# A computed Fv interface on a MarR family regulator

## The starting interface

The target is a MarR family winged helix-turn-helix transcriptional regulator from Actinomycetes, a member of a well-known family of DNA-binding proteins. The binder is an antibody Fv. Every structure and every outcome below is a computed prediction; nothing here has been measured in an assay.

Target sequence: MTEYRALTLLSQESSKELRIAVLAQRVGLTSTSTTRLVSRLESKGHARRDVCQDDGRGVYAVIDEPGETLLREIREPFEARVQDLLSNPVKHFPHLDADLVASALTEVSALITP

Starting design, VH and VL: VH: QVQLLESGAELARPGASVKLSCKASGYTFTNSSIQWVRQRPGQGLEWIGAIYPGSGNTRYSQKFKGKATLTADTSSSTASMQLSSLASEDSAVYYCARSDGVIAYWGQGTSVTVSS VL: DIQMTQSPSSLSASLGGKVTITCKANQDIYDLLAWYQHKPGKGPRLLIYYADELESGISSRFSGSGSGRDYSFSISNLEPEDAATYYCLQDFGRPPTFGGGTKLEIK

A model of the two together, with the target as the first chain:
């Protein structure tokens, strides 16, 4: 889930990249934990680390095409499940307040919608 | 068991090219990267570059751009490095290593000797 | 490139003793530092990763510490097999870079 969130944040940038420190702030992790996360994504080919061309010292996380593909493959089944839940929330959550469930599902749906 | 098996020793003349191979087993080849490192006689370790079989992307140390070319064959789980325009300073032991976020497993090294 | 200054370049120590080796980076590397043992004729062996994490199967006589730019590596209760060259590696920046190495001799 954290890997998905990191890729989503990168994919949403027009440049497809963020400085490690900025990504860390946005995913709610330390810079150390974020760099470890990016290193795992890089090993899988979903993202890479790059050096800032302007000063040569900044390190960026950059989403690659296989990472964009993974997001699409995850998003489509997830959106389908959310739509199914929204179509009959009482059936899926019979012991919860229907207004609360609908609100929660709307928030979740907003995370996957372009 | 993760294993990286490197190709055998190479003897080459100046100006030639050699291709070193690194056969990986014991893990999913496309979920990790292969790093290449060399050690010249009497020197420390130098990072050459990396290949990411999952994306096909490569990275090179600036020193080795134009010298080394990294490829990977996912059907055989084999990474390769071609060294071109060999010179005496390219004589070294060359290692491949696997990284899944940490560079942990290393091959045994391939010796390359360049002599006239 | 991130420069790693490893000290000392060589040292000699007695069986049963303890040694400490340091690496200093010229910028923060956020604990993405590993320590390797290298013996002639073999590939390097990972001992410590993420500055202080012991690799599986490695003796607890090896330890690492540090943060920011300053990192240390120690071997306690030295054994004859510890004679080797030791390297740090930073893997935060691109390219990854090694320290200059430390050759350890056991008397």
């Amino acid at each position: 889930m954290t890997e998905y969130r990191a890729l989503t944040l990168l994919s949403q940038e027009s440049s497809k990249e963020l400085r490690i420190a900025v990504l860390a702030q946005r995913v709610g992790l330390t810079s150390t934990s974020t760099t470890r996360l990016v290193s795992r994504l890089e090993s899988k080919g979903h993202a890479r680390r790059d050096v800032c061309q302007d000063d040569g010292r900044g390190v960026y996380a950059v989403i690659d095409e296989p990472g964009e593909t993974l997001l699409r493959e995850i998003r489509e089944p997830f959106e389908a499940r959310v739509q199914d839940l929204l179509s009959n929330p009482v059936k899926h959550f019979p012991h919860l307040d229907a207004d609360l469930v609908a609100s929660a599902l709307t928030e979740v749906s907003a995370l996957i919608t372009p | 068991q993760v294993q990286l098996l490197e190709s055998g020793a190479e003897l080459a003349r100046p100006g030639a090219s050699v291709k070193l191979s690194c056969k990986a087993s014991g893990y999913t080849f496309t979920n990790s990267s292969i790093q290449w490192v060399r050690q010249r006689p009497g020197q420390g370790l130098e990072w050459i570059g990396a290949i990411y079989p999952g994306s096909g992307n490569t990275r090179y140390s600036q020193k080795f751009k134009g010298k080394a070319t990294l490829t990977a064959d996912t059907s055989s789980s084999t990474a390769s490095m071609q060294l071109s325009s060999l010179a005496s300073e390219d004589s070294a032991v060359y290692y491949c290593a696997r990284s899944d976020g940490v560079i942990a497993y290393w091959g045994q090294g391939t010796s390359v000797t360049v002599s006239s | 490139d991130i420069q790693m200054t490893q000290s000392p370049s060589s040292l000699s120590a007695s069986l049963g003793g303890k040694v400490t080796i340091t690496c200093k980076a010229n910028q923060d590397i956020y604990d993405l530092l590993a320590w390797y043992q290298h013996k002639p004729g073999k590939g390097p062996r990972l001992l410590i990763y993420y500055a202080d994490e012991l690799e599986s199967g490695i003796s607890s006589r090896f330890s690492g510490s540090g943060s920011g730019r300053d990192y240390s590596f120690s071997i306690s209760n030295l054994e004859p097999e510890d004679a080797a060259t030791y390297y740090c590696l930073q893997d935060f920046g691109r390219p990854p870079t090694f320290g200059g190495g430390t050759k350890l001799e056991i008397k």

Residues are numbered sequentially along each chain shown, so antibody positions may differ from standard schemes.

The modelled site on the target combines helix residues, including Ser31, Thr35, Arg36, Ser39, Glu42 and Ser43, with strand residues Arg48, Arg49, Asp50 and Val59 and the loop around Gly45. It is rich in arginine, with a few acidic residues among the basic ones.

VH covers the Glu42 to Gly45 stretch. Its Tyr52 packs against target Glu42 and Ser43, Ser55 rests on target Gly45 and Pro66, and the backbone of Gly101 hydrogen-bonds to target Ser39 and Ser43. VH Arg59 forms a salt bridge with target Asp50 and a hydrogen bond to the backbone of target Arg49, although it also sits near the like charge of target Arg48.

VL covers the helix and strand beside it. Tyr30, Leu32 and Tyr50 pack against target Ser31, Thr35 and Arg36 respectively. Asp91 pairs with target Arg49, Phe92 packs on target Thr35 and Val59, and Arg94 forms a salt bridge with target Glu42 while lying against target Arg49.

## CDR-H2 and CDR-H3

The first design carries VH Asn57Tyr/Asp100Ser. In the starting design, Asn57 hydrogen-bonds to target Asp64, while Asp100 makes only slight contact with target Arg40 and Ser43. The modelled interaction gets weaker, and the starting design remains the running best. Neither new side chain is placed with confidence, so its contacts cannot be read. Losing an acid near a basic residue may contribute, but the two mutations are not separated.

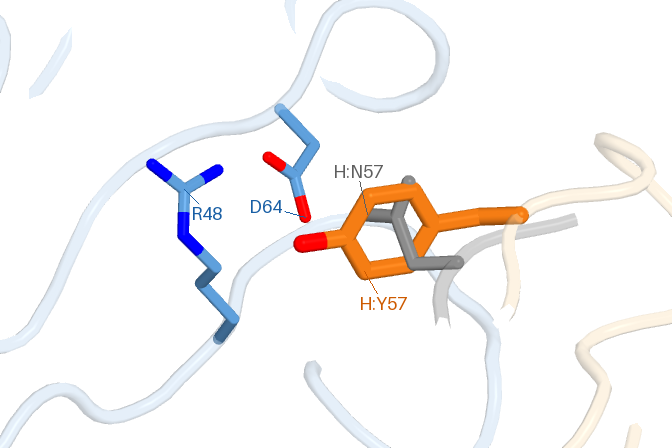
Close-up of VH Asn57Tyr, with the old side chain in gray, the new one in orange and target residues Arg48 and Asp64 in blue. In every panel, a dashed line is a polar contact in that particular model; the text counts only contacts that most of the models share.

The next design has VH Gly54Asn. Gly54 lies close to target Lys44 but has only a marginal contact with it. With asparagine here, the modelled interaction gets stronger, and this design becomes the running best. Asn54 hydrogen-bonds through its side chain to the backbone of target Lys44 and packs against target Pro66. The likely reason is simple: glycine has no side chain to offer, whereas asparagine brings a small polar one.

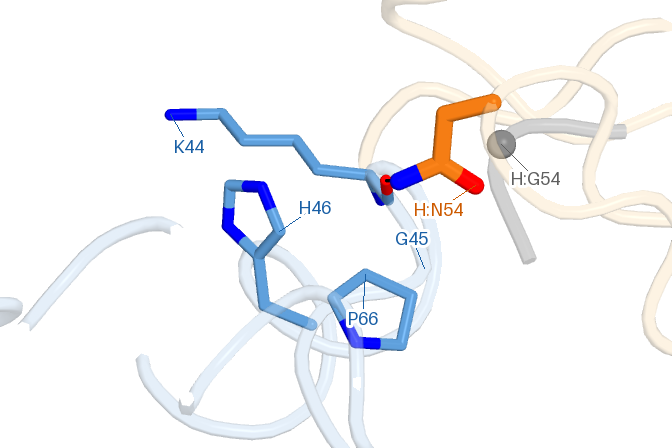
Close-up of VH Gly54Asn with target residues Lys44, Gly45, His46 and Pro66.

## CDR-H1, CDR-H3 and CDR-L3

VH Asn31Ser/VL Phe92Tyr comes next. Asn31 grazes target Ser43 and Lys44; Phe92 packs on target Thr35 and Val59, and its backbone hydrogen-bonds to target Arg49. Together the mutations make the modelled interaction stronger, and both are carried forward. Yet the contacts at the two positions stay as they were, and the only listed gain is an unhelpful one, VL Arg69 coming near the like charge of target Arg57. The contacts therefore do not explain the improvement. Tyrosine's added hydroxyl may suit this polar surface, but the pair leaves the credit undivided.

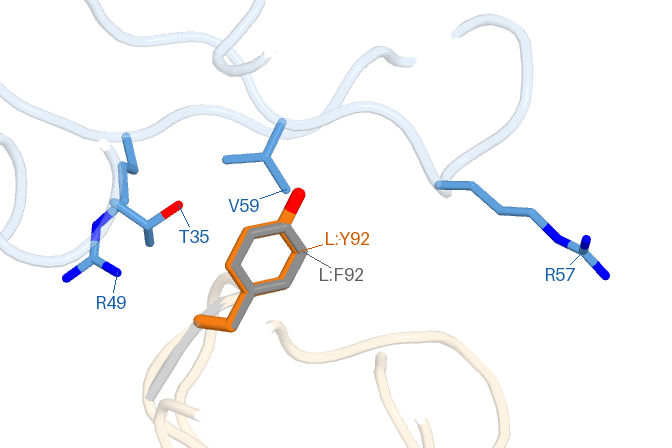
Close-up of VL Phe92Tyr with target residues Thr35, Arg49, Arg57 and Val59.

VH Ser99Asp changes a CDR-H3 residue that only brushes target Ser43. The modelled interaction gets weaker, and the running best stays in place. Asp99 has the same slight contact as the serine, but the backbone hydrogen bond from neighboring VH Asp100 to target Ser43 disappears. A plausible cause is the new negative charge, which sits beside another acid and finds no basic partner on the target.

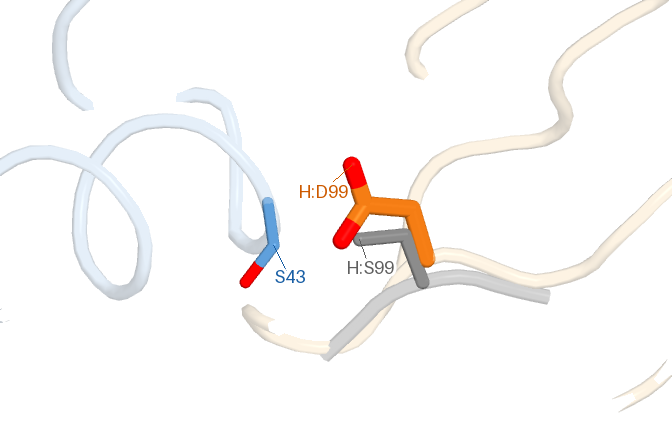
Close-up of VH Ser99Asp with target residue Ser43.

In VL Arg94Lys, one basic side chain replaces another. Arg94 bridges to target Glu42 and packs on target Arg49 despite the like charge. The modelled interaction gets weaker, so Arg94 is kept. Lys94 shows the same listed contacts, which means they do not account for the loss. Arginine's larger charged group may simply serve this spot better than lysine's compact one.

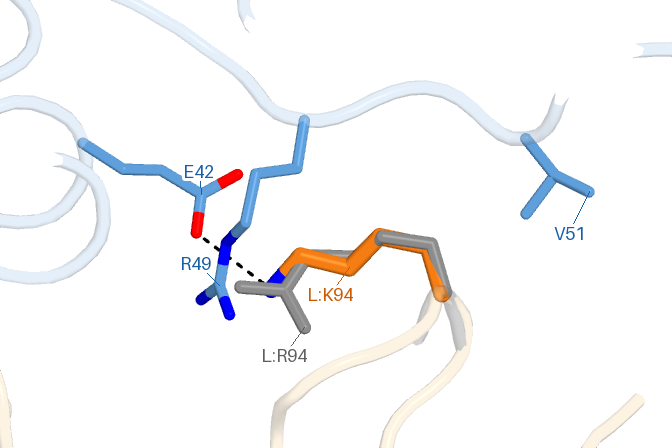
Close-up of VL Arg94Lys with target residues Glu42, Arg49 and Val51.

## Tyr52 in CDR-H2

In the running best, VH Tyr52 packs on target Glu42, Ser43 and Gly45. The design with Tyr52Lys puts a flexible basic chain there. The modelled interaction becomes much weaker, and Tyr52 stays. Lys52 has no confidently predicted position, so no replacement contacts can be described. The nearby acid, target Glu42, evidently does not make up for the lost aromatic side chain in the prediction.

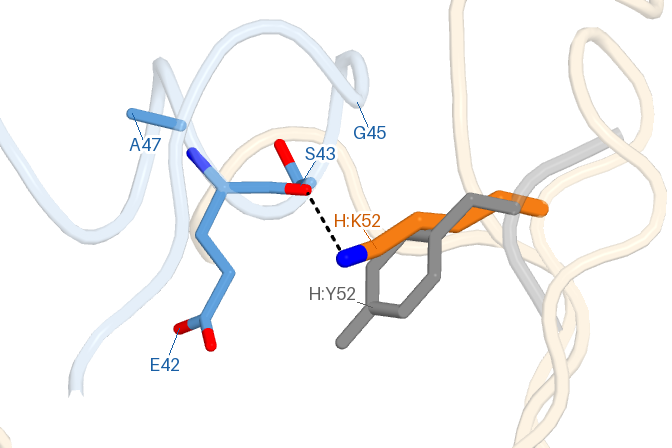
Close-up of VH Tyr52Lys with target residues Glu42, Ser43, Gly45 and Ala47.

Tyr52Arg replaces the same tyrosine, with the same three packing contacts at stake, by a larger basic residue. Again the modelled interaction is much weaker, and the mutation is not kept. The placement of Arg52 is also uncertain. As with lysine, a positive charge seems a poor exchange for tyrosine's uncharged ring and hydroxyl.

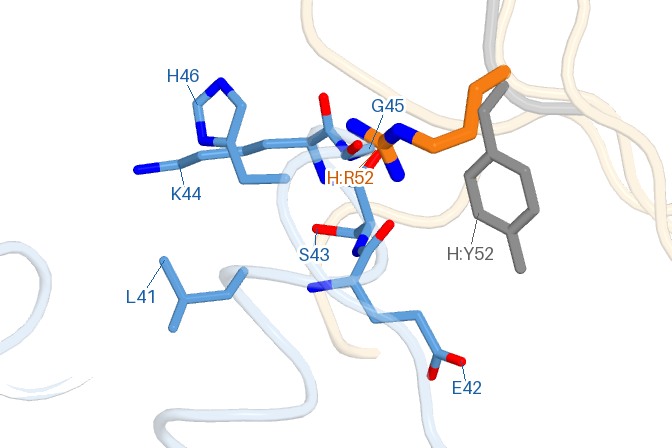
VH Tyr52Arg laid onto the earlier design's pose, with target residues Leu41, Glu42, Ser43, Lys44, Gly45 and His46.

Tyr52Phe is a finer test: it keeps the ring that packs on target Glu42, Ser43 and Gly45 and removes only the hydroxyl. The modelled interaction is much weaker here too, and the running best is unchanged. Phe52 retains all three packing contacts. What changes is VH Arg59, which loses its salt bridge with target Glu42 and its hydrogen bond to the backbone of target Arg49, and packs on target Arg48 instead. The ring alone is apparently not enough, and the polar hydroxyl may help sustain the surrounding network.

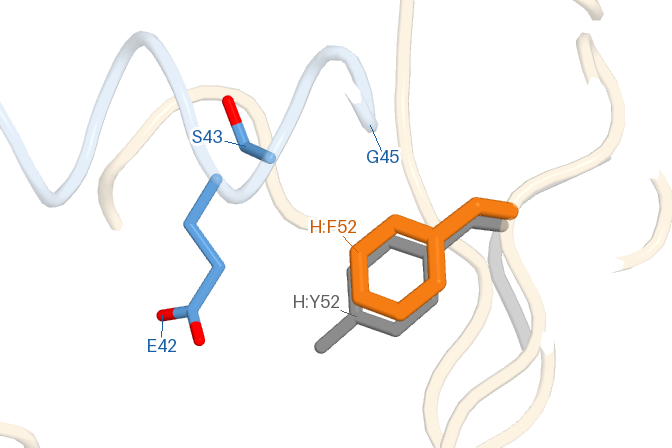
Close-up of VH Tyr52Phe with target residues Glu42, Ser43 and Gly45.

## The VL surface: CDR-L1, CDR-L2 and CDR-L3

VL Leu32Met exchanges one hydrophobic side chain for another where Leu32 packs on target Thr35. The modelled interaction gets stronger, and Met32 joins the running best. It still packs on target Thr35, while the like-charge approach of VL Arg69 to target Arg57 is gone. Methionine's longer, unbranched side chain may fit this surface better than leucine's.

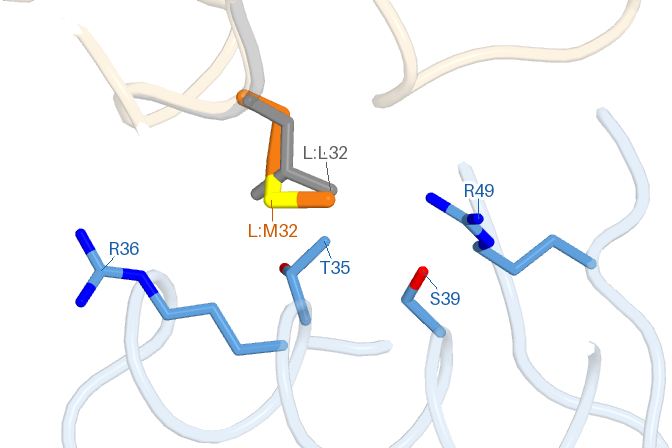
Close-up of VL Leu32Met with target residues Thr35, Arg36, Ser39 and Arg49.

VL Tyr50Leu affects the CDR-L2 residue that packs on target Arg36. The modelled interaction gets much weaker, and Tyr50 is retained. Leu50 still packs on the arginine, and the backbone of VL Tyr30 even gains a hydrogen bond to target Thr32. The likely loss is the aromatic ring, which can interact favorably with a positively charged neighbor in a way leucine cannot.

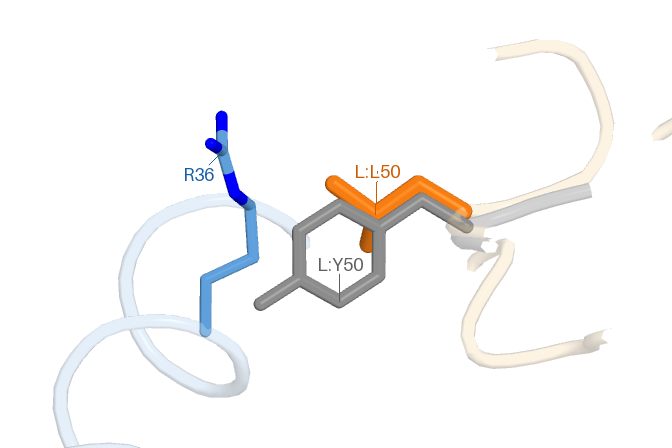
Close-up of VL Tyr50Leu with target residue Arg36.

VL Tyr92Asn alters a residue carried forward earlier, which packs on target Thr35 and Val59 and whose backbone hydrogen-bonds to target Arg49. The modelled interaction becomes much weaker, and the running best stands. Asn92 has only faint contact with those three residues, and the hydrogen bond is lost. Asparagine is probably too small and too polar to replace the tyrosine's packing.

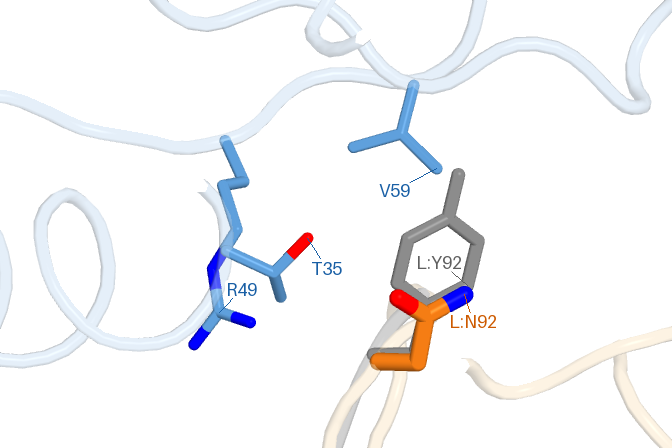
Close-up of VL Tyr92Asn with target residues Thr35, Arg49 and Val59.

## CDR-H2 and CDR-H1 near Glu42 and Ser43

VH Tyr52Lys appears a second time, now with VL Met32 in the background. Tyr52 still packs on target Glu42, Ser43 and Gly45. The modelled interaction is much weaker once more, and the design is set aside. Lys52 again lacks a confident placement. The change in VL does not rescue it, in keeping with a need for tyrosine's aromatic, uncharged character.

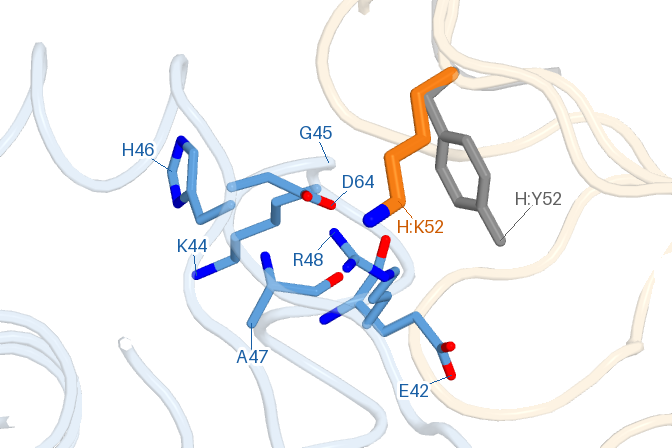
VH Tyr52Lys laid onto the earlier design's pose, with target residues Glu42, Lys44, Gly45, His46, Ala47, Arg48 and Asp64.

VH Ser32Pro lies in CDR-H1, where Ser32 makes a slight contact with target Ser43. The modelled interaction gets much weaker, and Ser32 remains. Pro32 makes the same slight contact, but the damage appears elsewhere: VH Ser33 no longer packs on target Ser43, VH Arg59 loses its salt bridge with target Glu42, and the backbone hydrogen bond from VH Asp100 to target Ser43 is absent. Proline's restricted backbone may disturb the loop.

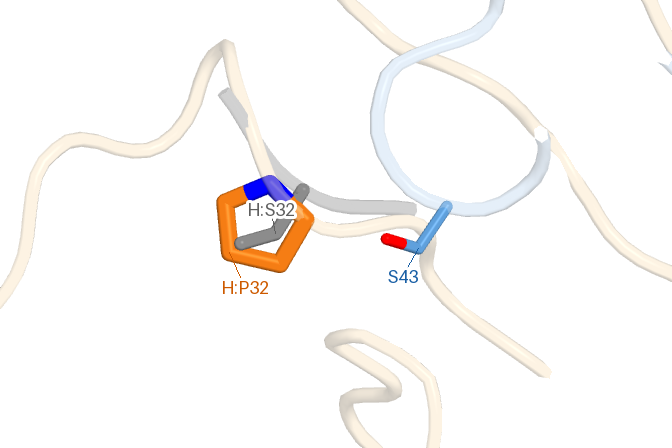
Close-up of VH Ser32Pro with target residue Ser43.

## Contacts shared between VH and VL

VH Ser55Tyr/VL Gly93Leu enlarges two side chains at once. In the running best, Ser55 skims target Pro66 and Gly93 skims target Val59. The modelled interaction gets much weaker, and neither mutation is kept. Tyr55 does pack on target Pro66, and Leu93 on target Val51 and Val59. Against that, VH Arg59 loses its salt bridge with target Asp50, VH Asp100 its backbone hydrogen bond to target Ser43, and VL Tyr30 its packing on target Ser31. The added bulk may be displacing better contacts, though the pair does not show which residue is responsible.

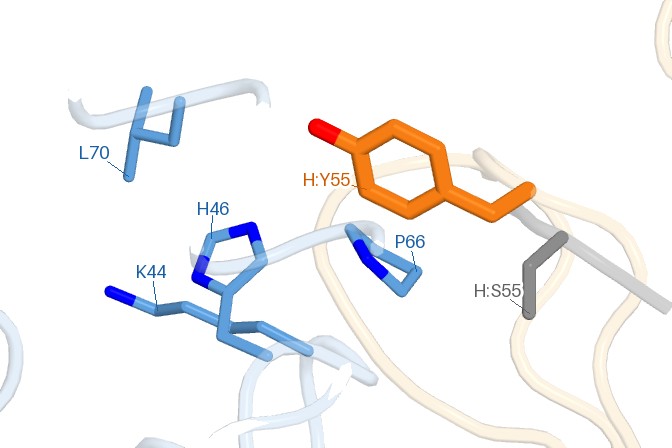
Close-up of VH Ser55Tyr with target residues Lys44, His46, Pro66 and Leu70.

VH Ser32Asn/VL Asp91Glu pairs a lightly touching CDR-H1 residue, near target Ser43, with the acid that binds target Arg49 through both a salt bridge and a backbone hydrogen bond. The modelled interaction gets weaker, and the running best holds. Asn32 adds nothing at its own position. Glu91 keeps the backbone hydrogen bond but not the salt bridge, and some new packing on target Pro66 and Arg36 does not compensate. The longer acid may suit target Arg49 less well, but the mutations are not isolated.

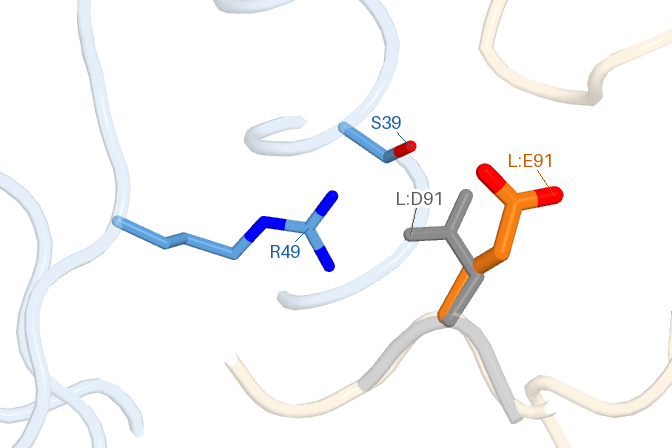
Close-up of VL Asp91Glu with target residues Ser39 and Arg49.

VH Ser31Asp places an acid where Ser31 barely reaches target Ser43 and Lys44. The modelled interaction is essentially unchanged, and the running best is kept. Asp31 has the same marginal contacts and forms no salt bridge with the lysine, so its charge appears to gain little.

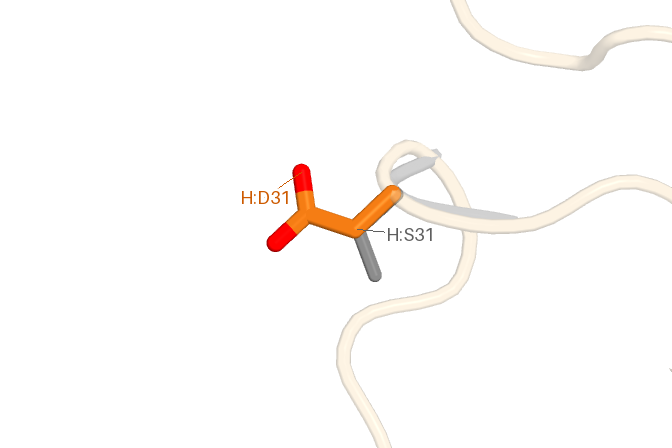
Close-up of VH Ser31Asp, where no target residue is close enough to be drawn.

VH Ser33Thr/VL Met32Ile adds branched side chains in both chains. Ser33 packs on target Ser43 and shares a backbone-to-backbone hydrogen bond with it; Met32 packs on target Thr35. The modelled interaction becomes much weaker, and the running best is unaltered. Both replacements preserve those direct contacts, but VH Tyr52 shifts its packing from target Glu42 and Ser43 to target Lys44, and VH Asn54 loses its hydrogen bond to the backbone of that lysine. Extra branching may be poorly tolerated at one or both positions; the pair cannot say which.

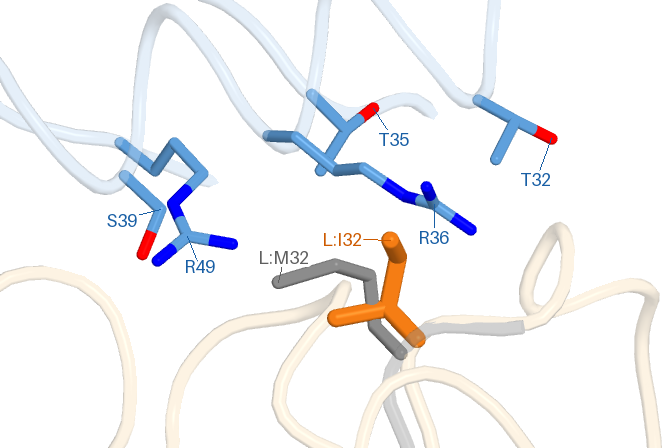
Close-up of VL Met32Ile with target residues Thr32, Thr35, Arg36, Ser39 and Arg49.

## The assembled complex

The overall best is the design with VH Asn31Ser/Gly54Asn and VL Leu32Met/Phe92Tyr. Its modelled interaction is much stronger than that of the starting design, and its interface is predicted with confidence.

Best design, VH and VL: VH: QVQLLESGAELARPGASVKLSCKASGYTFTSSSIQWVRQRPGQGLEWIGAIYPNSGNTRYSQKFKGKATLTADTSSSTASMQLSSLASEDSAVYYCARSDGVIAYWGQGTSVTVSS VL: DIQMTQSPSSLSASLGGKVTITCKANQDIYDMLAWYQHKPGKGPRLLIYYADELESGISSRFSGSGSGRDYSFSISNLEPEDAATYYCLQDYGRPPTFGGGTKLEIK

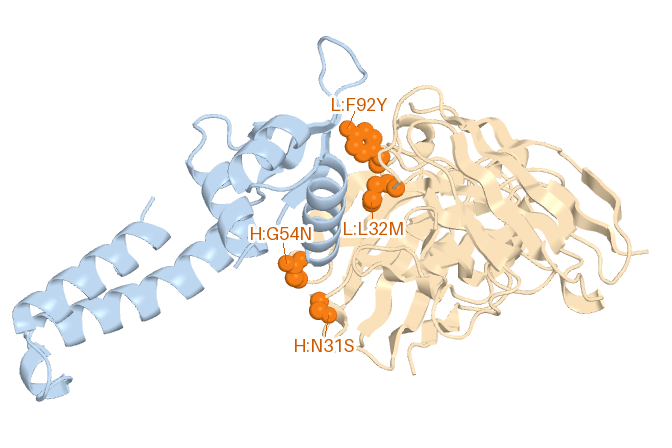
The whole final complex, with the target in pale blue, the binder in pale orange and the side chains that differ from the start as orange spheres.

## What this target favors in a binder

The predictions favor tyrosine at VH position 52, against target Glu42, Ser43 and Gly45. Lysine, arginine and phenylalanine all do much worse there, so both the ring and its hydroxyl seem to matter. Beside it, a small polar side chain at VH 54 can reach the backbone of target Lys44, and asparagine improves on glycine. VH Arg59 links target Glu42, Arg49 and Asp50; it is never mutated itself, but its contacts are disturbed in several of the weaker designs.

On the VL side, the predictions favor tyrosine at position 50 against target Arg36, and an aromatic residue at 92 against target Thr35 and Val59. Tyrosine at 92 is part of an improved pair, while asparagine is much worse. At position 32, an unbranched hydrophobic chain looks best: methionine improves on leucine, and isoleucine fails, though only alongside a second mutation. Arginine is preferred to lysine at 94, and aspartate at 91 offers a charge partner for target Arg49, with glutamate doubtful because it was not tested alone.

CDR-H1 and CDR-H3 call for restraint. Proline at VH 32 and an extra acid at VH 99 are predicted to hurt, while an acid at VH 31 makes little difference. Bulk at VH 55 together with VL 93 is also best avoided, even though it adds packing. The broader lesson is that a new contact helps only if the existing network of polar and charged contacts survives it.